User: The target is a C-type lysozyme inhibitor domain-containing protein from Burkholderiaceae.

Target sequence: MKRLLACTLAMLGAQAAFAMPLTVPQIQTASTQTTRYDCKGGKSVTVLYTNTRNHQSFAALTVDGRKLLFVNVIAGSGAKYVADQYTWWTKGPQANLYDEMAAKDSSPLLADCETRKK

Starting binder: SWEREELLEAYRERRDAAQEQFVEFTAELEAEIEESGSPAEREEIREVEEDAIFEFVEAMLEERDEFLEQWRELEAS

The predicted pose of the binder on its target:
Amino acid sequence: MKRLLACTLAMLGAQAAFAMPLTVPQIQTASTQTTRYDCKGGKSVTVLYTNTRNHQSFAALTVDGRKLLFVNVIAGSGAKYVADQYTWWTKGPQANLYDEMAAKDSSPLLADCETRKK
Amino acid sequence: SWEREELLEAYRERRDAAQEQFVEFTAELEAEIEESGSPAEREEIREVEEDAIFEFVEAMLEERDEFLEQWRELEAS
């Protein structure tokens, strides 16, 4: 019984874990844009880009079934967004999703993503 | 490895604790905004909230970068 209770509590804690605790009401948005990407292997992702009044930039997307809020960080090229172990890196219409905890030389989780054109 | 798993657990505990403190702090600020009868006071509180969000994001980015550096060092060894 004590082991089952400990496992239940651990699962509840894991379910509540967020890469970023910010919610939309706490972020005073100045602009938003939804962009759809088609990726290698028939995969796709939809990203909501948000800019705040104080010039912070965020990217919201689903990774492994969970919505994550990525924070823009300084990069030498393109736009780099991070959430927990993940990196969403855009360069013009192209982007990749990386798992920074993955082994050296691992492929991106989402590779060769490109903005969907109409 | 056992060392990498402990490193990861420690990082997640610090992240979650910081997130809880941040959520509590911003909830208090939002309550003050709701109770304020002054537009000027509400704007001042929102500026404090914006600064708190920025500081929290910076702190979490530093924790994340340090964790990933240590994670990769254990992998290379």
């Amino acid at each position: 019984m004590k082991r089952l209770l400990a496992c239940t509590l651990a699962m509840l804690g894991a379910q509540a874990a967020f890469a970023m605790p910010l919610t939309v009401p706490q972020i005073q948005t100045a602009s938003t844009q939804t962009t759809r990407y088609d990726c290698k292997g028939g995969k796709s992702v939809t990203v909501l880009y948000t800019n705040t009044r104080n010039h912070q930039s965020f990217a919201a997307l689903t990774v492994d079934g969970r919505k994550l809020l990525f924070v823009n960080v300084i990069a030498g090229s393109g736009a780099k967004y991070v959430a927990d172990q993940y990196t969403w890196w855009t360069k013009g219409p192209q982007a990749n999703l990386y798992d920074e905890m993955a082994a050296k030389d691992s492929s991106p989780l989402l590779a060769d993503c490109e903005t969907r054109k109409k | 490895s056992w060392e990498r798993e402990e490193l990861l657990e420690a990082y997640r505990e610090r992240r979650d604790a910081a997130q809880e403190q941040f959520v509590e702090f911003t909830a208090e600020l939002e309550a003050e905004i709701e109770e304020s009868g002054s537009p000027a006071e509400r704007e001042e509180i929102r500026e404090v909230e914006e600064d708190a969000i920025f500081e929290f994001v910076e702190a979490m980015l530093e924790e994340r970068d340090e964790f990933l550096e240590q994670w990769r060092e254990l992998e290379a060894s």

Model: Every structure and outcome here is a computed prediction, with no binding measurements behind it.

User: Is Thr26Ser with Arg64Tyr a favourable change to the binder?

Model: No, it is predicted to be strongly unfavourable. In the starting binder, Thr26 hydrogen-bonds to target Gln26, while Arg64 lies against target Val82 and Asp84 and hydrogen-bonds to Thr87 and the backbone of Asp84 and Tyr86. The variant has no reliable placement on the target. A rigid ring may fit poorly in place of arginine, but either substitution could be responsible.

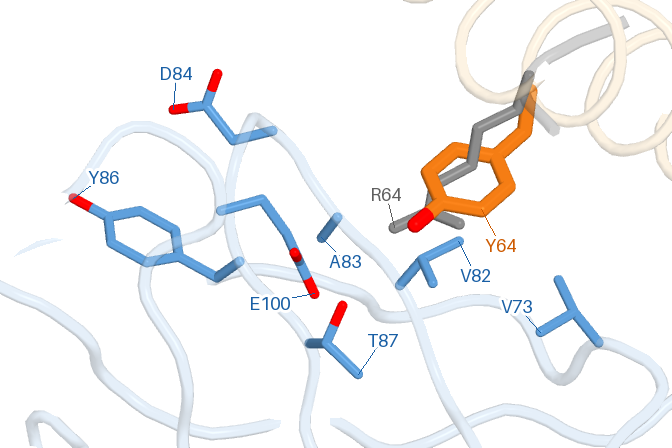
Arg64Tyr near target Val82, Asp84, Tyr86 and Thr87, with the old side chain gray, the new one orange and target residues blue. Throughout, dashed lines are the polar contacts of just the one model drawn; the text goes by what most predictions agree on, which may be fewer bonds.

User: Would Glu50Phe with Phe54Leu bind better or worse than the working design, still the starting binder?

Model: Worse, by prediction. Binder position 50 trades a salt bridge with target Arg53 for contact with Asn54, and Leu54 rests against target Gln56, which the phenylalanine only grazed. The binder also shifts. Greasy side chains may suit this polar patch poorly, though their effects cannot be separated.

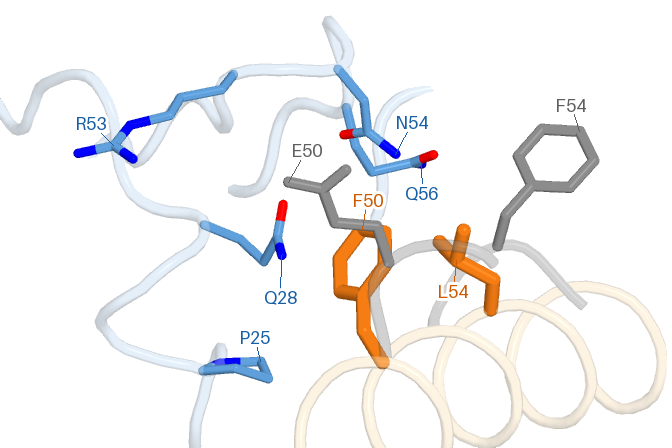
Glu50Phe and Phe54Leu beside target Arg53, Asn54 and Gln56.

User: Say we put in Phe22Ile. Gain, loss or no real change?

Model: No real change is predicted. Neither side chain at this first-helix position keeps steady contact with the target. The binder moves and its Phe56 meets target Leu22, to no clear benefit.

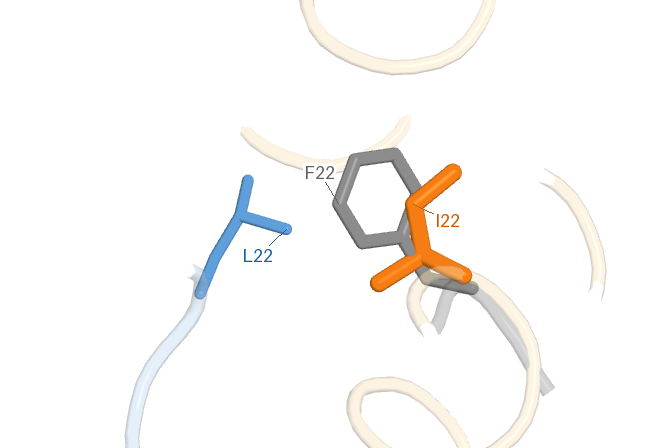
Phe22Ile near target Leu22, with the old binder superimposed on the new pose.

User: How is binding affected by Arg64Pro with Glu75Ser?

Model: Very negatively in the prediction, which finds no dependable binding position. Binder Glu75 only brushed target Ala102 to Lys104. Proline is the likelier culprit, since it cannot make arginine's hydrogen bonds and tends to distort a helix, but this pair does not isolate it.

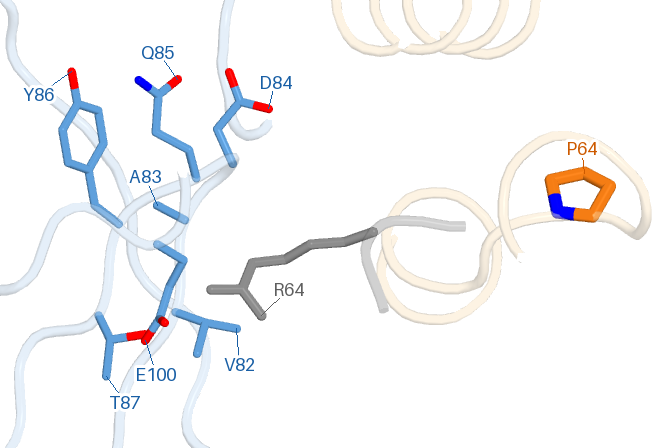
Arg64Pro superimposed on the earlier design's pose, near target Val82, Asp84, Tyr86 and Thr87.

User: Does Ala10Gly with Arg15His tend to improve or spoil binding?

Model: It improves predicted binding, and this becomes the working design. Binder position 10 has no steady target contact either way. Position 15 gives up a salt bridge with target Asp84, and the histidine instead sits against that residue and hydrogen-bonds to its backbone. As the binder shifts, its Tyr11 also switches to bonding with that backbone, although its Arg12 nears the like-charged target Arg66. A closer fit around Asp84 may explain the gain, which belongs to the pair.

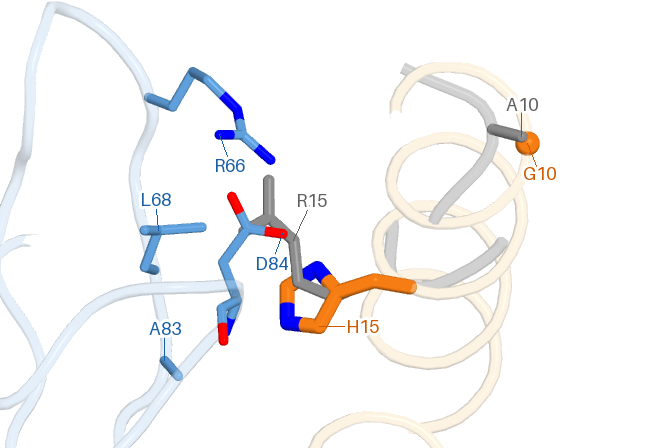
Arg15His and Ala10Gly near target Arg66, Ala83 and Asp84, with the old binder superimposed on the new pose.

User: Should Arg46Glu with Leu61Gln be considered a gain-of-binding variant?

Model: No, it is predicted to be neutral. Binder Glu46 removes a positive charge near target Arg53, touches Ile27 and keeps a backbone hydrogen bond to Gln28. Binder Gln61 retains leucine's contact with target Val73 but not Val71. The pose shifts, and binder Glu43 loses its salt bridge to target Arg53, so gains and losses may cancel.

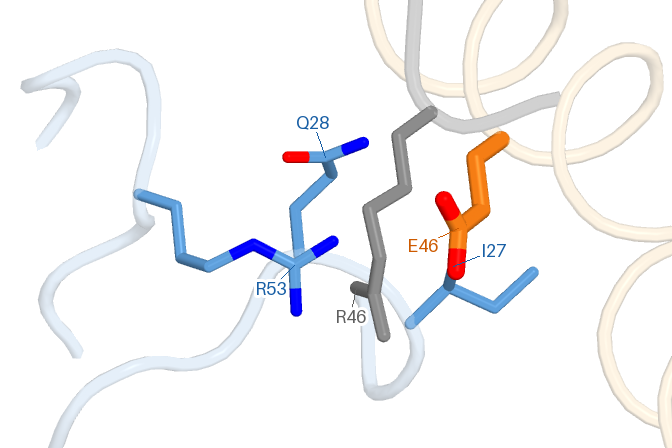
Arg46Glu beside target Ile27, Gln28 and Arg53.

User: Is Phe56Leu favourable?

Model: No, the predicted loss is large. Binder Phe56, in the second helix, lies against target Phe58, whereas leucine makes no lasting contact. The binder slides, gaining contacts with target Pro25 while its Gln19 lets go of target Lys67, Leu68 and Leu69. The larger aromatic ring probably anchors it on these strands.

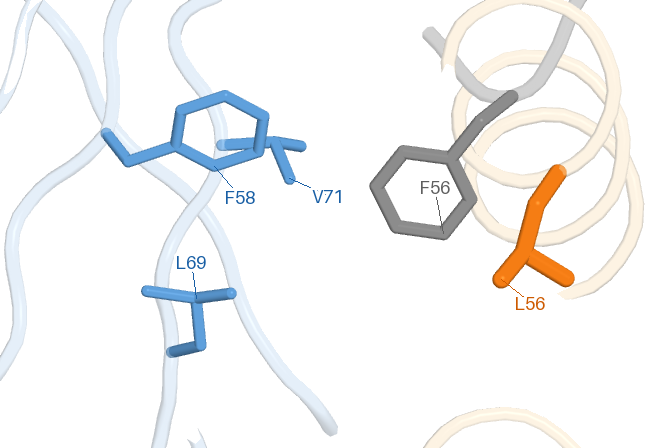
Phe56Leu near target Phe58, Leu69 and Val71.

User: Would Glu50Asp bind better or worse than the working design?

Model: Neither; it is expected to bind about the same. The shorter acid still touches target Asn54 but loses the contact with Gln28 and the salt bridge with Arg53. That bridge appears dispensable here, so its loss alone may not explain the result for Glu50Phe with Phe54Leu.

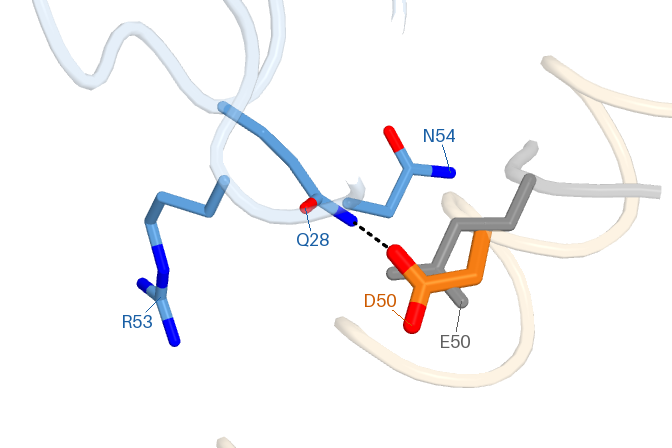
Glu50Asp beside target Gln28, Arg53 and Asn54.

User: Suppose we introduce Arg64Ile. Gain, loss or no real change?

Model: A large predicted loss, with no convincing complex. This time the change at binder position 64 stands alone. Isoleucine is short and branched near the backbone, so it may be unable to follow arginine's path past target Val82 towards Asp84, Tyr86 and Thr87.

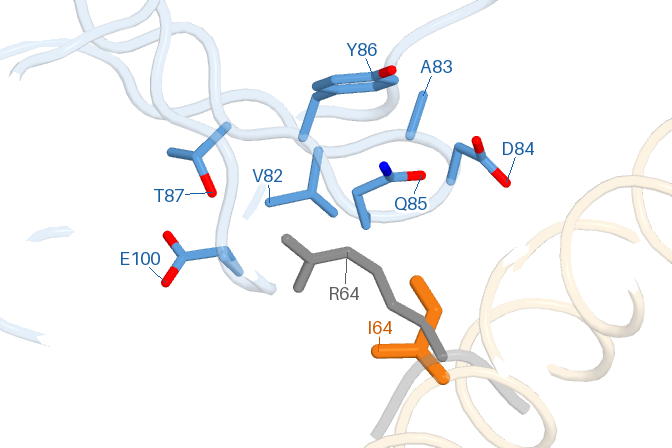
Arg64Ile superimposed on the earlier design's pose, near target Val82, Asp84, Tyr86 and Thr87.

User: What does Glu30Met with Arg72Glu do to binding?

Model: Very little, according to the model. Binder position 30 swaps a hydrogen bond to the backbone of target Gln28 for contact with Ile27. Reversing the charge at binder position 72 removes its salt bridge and hydrogen bond with target Glu100. New contacts from binder Arg46 and Glu49 to target Ile27 may compensate.

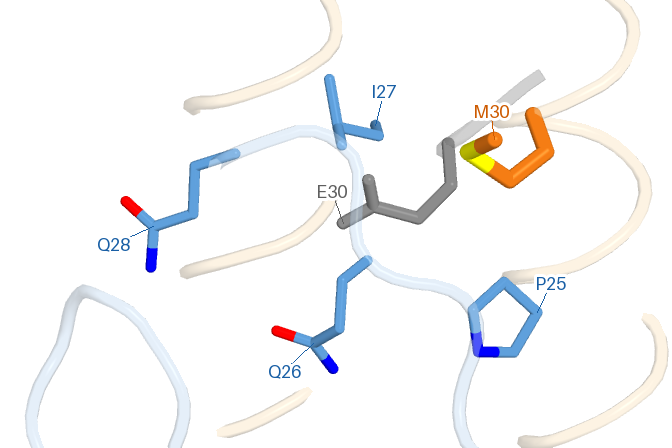
Gl​u30Met beside target Gln26, Ile27 and Gln28.

User: Does Phe54Asp improve or spoil binding?

Model: It is predicted to improve it, and it is carried into the working design. Binder Phe54 had no steady partner, while aspartate hydrogen-bonds to target Asn54 and Gln56. A small polar group plausibly suits these amides better than phenylalanine or the earlier leucine. Elsewhere, binder His15, Phe22 and Glu30 gain contacts, while Gln19 and Glu50 lose some.

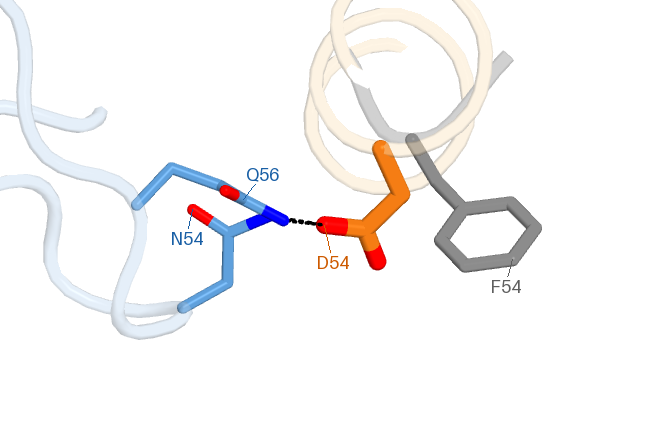
Phe54Asp beside target Asn54 and Gln56, with the old binder superimposed on the new pose.

User: Does Arg14Ile with Leu68Asn count as a gain-of-binding variant?

Model: No, it loses heavily in the prediction and has no well-defined docking position. Binder Arg14 only skimmed target Leu4, and binder Leu68 only skimmed target Glu100 and Met101, so the contacts do not explain this. Asparagine might weaken the helix or the binder's own packing.

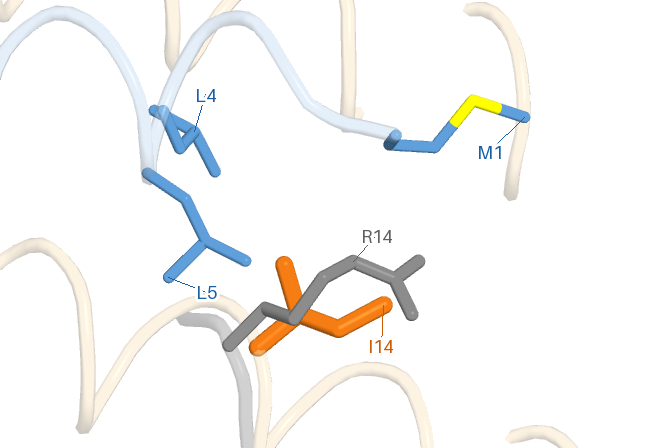
Arg14Ile superimposed on the earlier design's pose, near target Met1, Leu4 and Leu5.

User: Is Arg46Ile a favourable change?

Model: It is predicted to be neither favourable nor harmful. Binder Arg46 makes a backbone hydrogen bond to target Gln28, and isoleucine simply leans against that residue. Together with the earlier glutamate, this suggests a tolerant position.

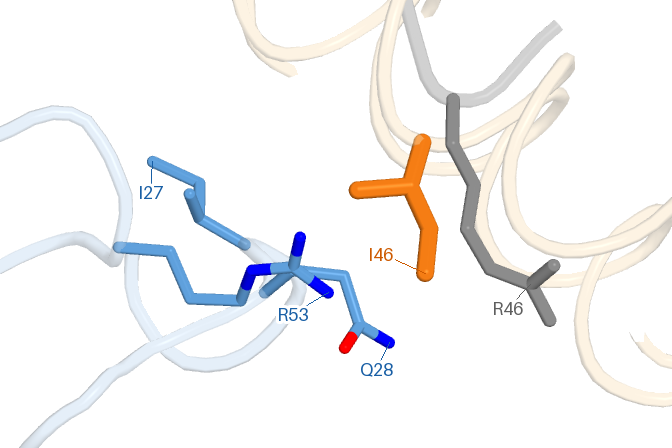
Arg46Ile beside target Ile27, Gln28 and Arg53.

User: Would Arg64Met bind better or worse than the working design?

Model: About the same, as modelled. Methionine keeps the contact with target Val82 but drops the hydrogen bonds to Asp84, Tyr86 and Thr87, while binder Gln19 regains target Lys67 and Leu68. Those bonds therefore seem optional in this design. Methionine shares arginine's long, flexible, unbranched stem, which tyrosine, proline and isoleucine lack, so shape may matter more than charge.

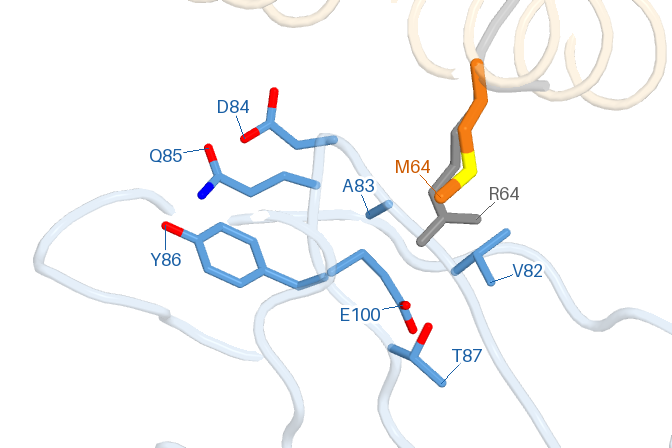
Arg64Met near target Val82, Asp84, Tyr86 and Thr87.

User: Say we make Leu8Tyr with Trp71Phe. Gain, loss or no real change?

Model: A predicted gain, and both substitutions join the working design. Binder Leu8 touched target Met101; tyrosine keeps that contact and also reaches Asp84 and Gln85, lying against and hydrogen-bonding to them. Binder Arg12 gives up its bonds to that pair, and Phe71 meets target Met101 as tryptophan did. Tyrosine's ring and hydroxyl seem well suited to this mixed surface, though neither substitution is tested alone.

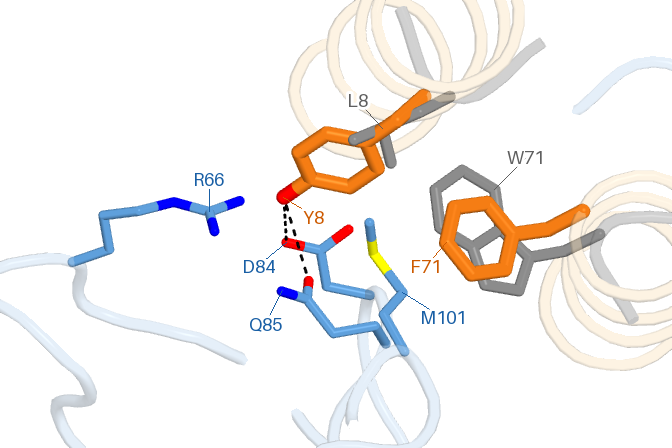
Leu8Tyr and Trp71Phe around target Asp84, Gln85 and Met101.

User: How is binding affected by Leu61Ile with Glu62Gln?

Model: It isn't, really, in the prediction. Isoleucine covers target Val71 and Val73 as leucine does, and binder position 62 has no steady target contact with either side chain. The working design stays unchanged.

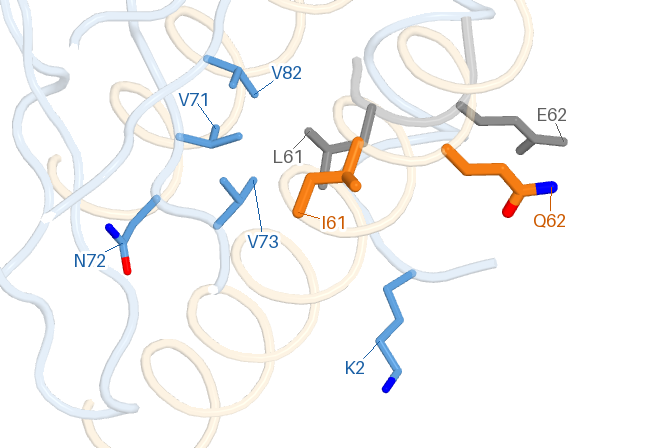
Leu61Ile and Glu62Gln near target Val71 and Val73.

User: Which design is best overall?

Model: The one carrying Leu8Tyr, Ala10Gly, Arg15His, Phe54Asp and Trp71Phe. It is predicted to bind far better than the starting binder, with a confidently modelled interface.

Its sequence: SWEREELYEGYRERHDAAQEQFVEFTAELEAEIEESGSPAEREEIREVEEDAIDEFVEAMLEERDEFLEQFRELEAS

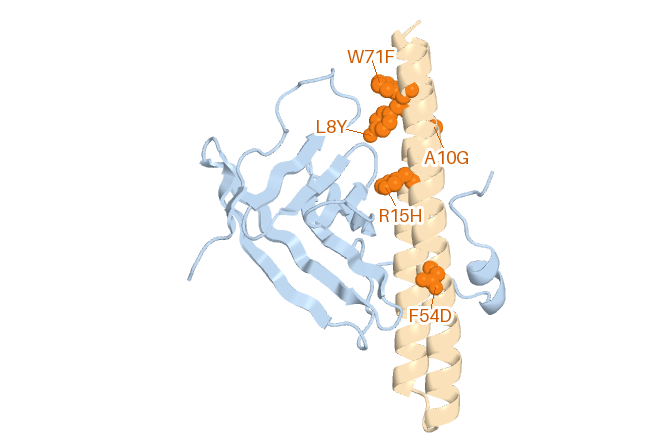
The whole final complex, with the target pale blue, the binder pale orange and side chains that differ from the start as orange spheres.

User: What does this target want from a binder?

Model: The predictions favour a hydrophobic centre with well-placed polar groups around it. Binder Phe56 lies against target Phe58, Leu69 and Val71, supported by binder Phe22, Ile53, Val57, Met60 and Leu61. Binder position 64 does best with a long, flexible side chain, arginine or methionine, beside target Val82.

Around target Asp84 and Gln85, the models favour rings that can also hydrogen-bond: binder Tyr8, Tyr11 and His15. Binder Phe67 and Phe71 cover target Met101, and a small polar residue, aspartate, at binder position 54 suits target Asn54 and Gln56. Binder positions 30, 46, 61 and 72 appear tolerant, and the salt bridges lost along the way often cost little.

The predictions argue against shrinking binder Phe56 to leucine and against isoleucine at position 64. From paired substitutions only, they also warn against tyrosine or proline at 64, Glu50Phe with Phe54Leu, and Arg14Ile with Leu68Asn.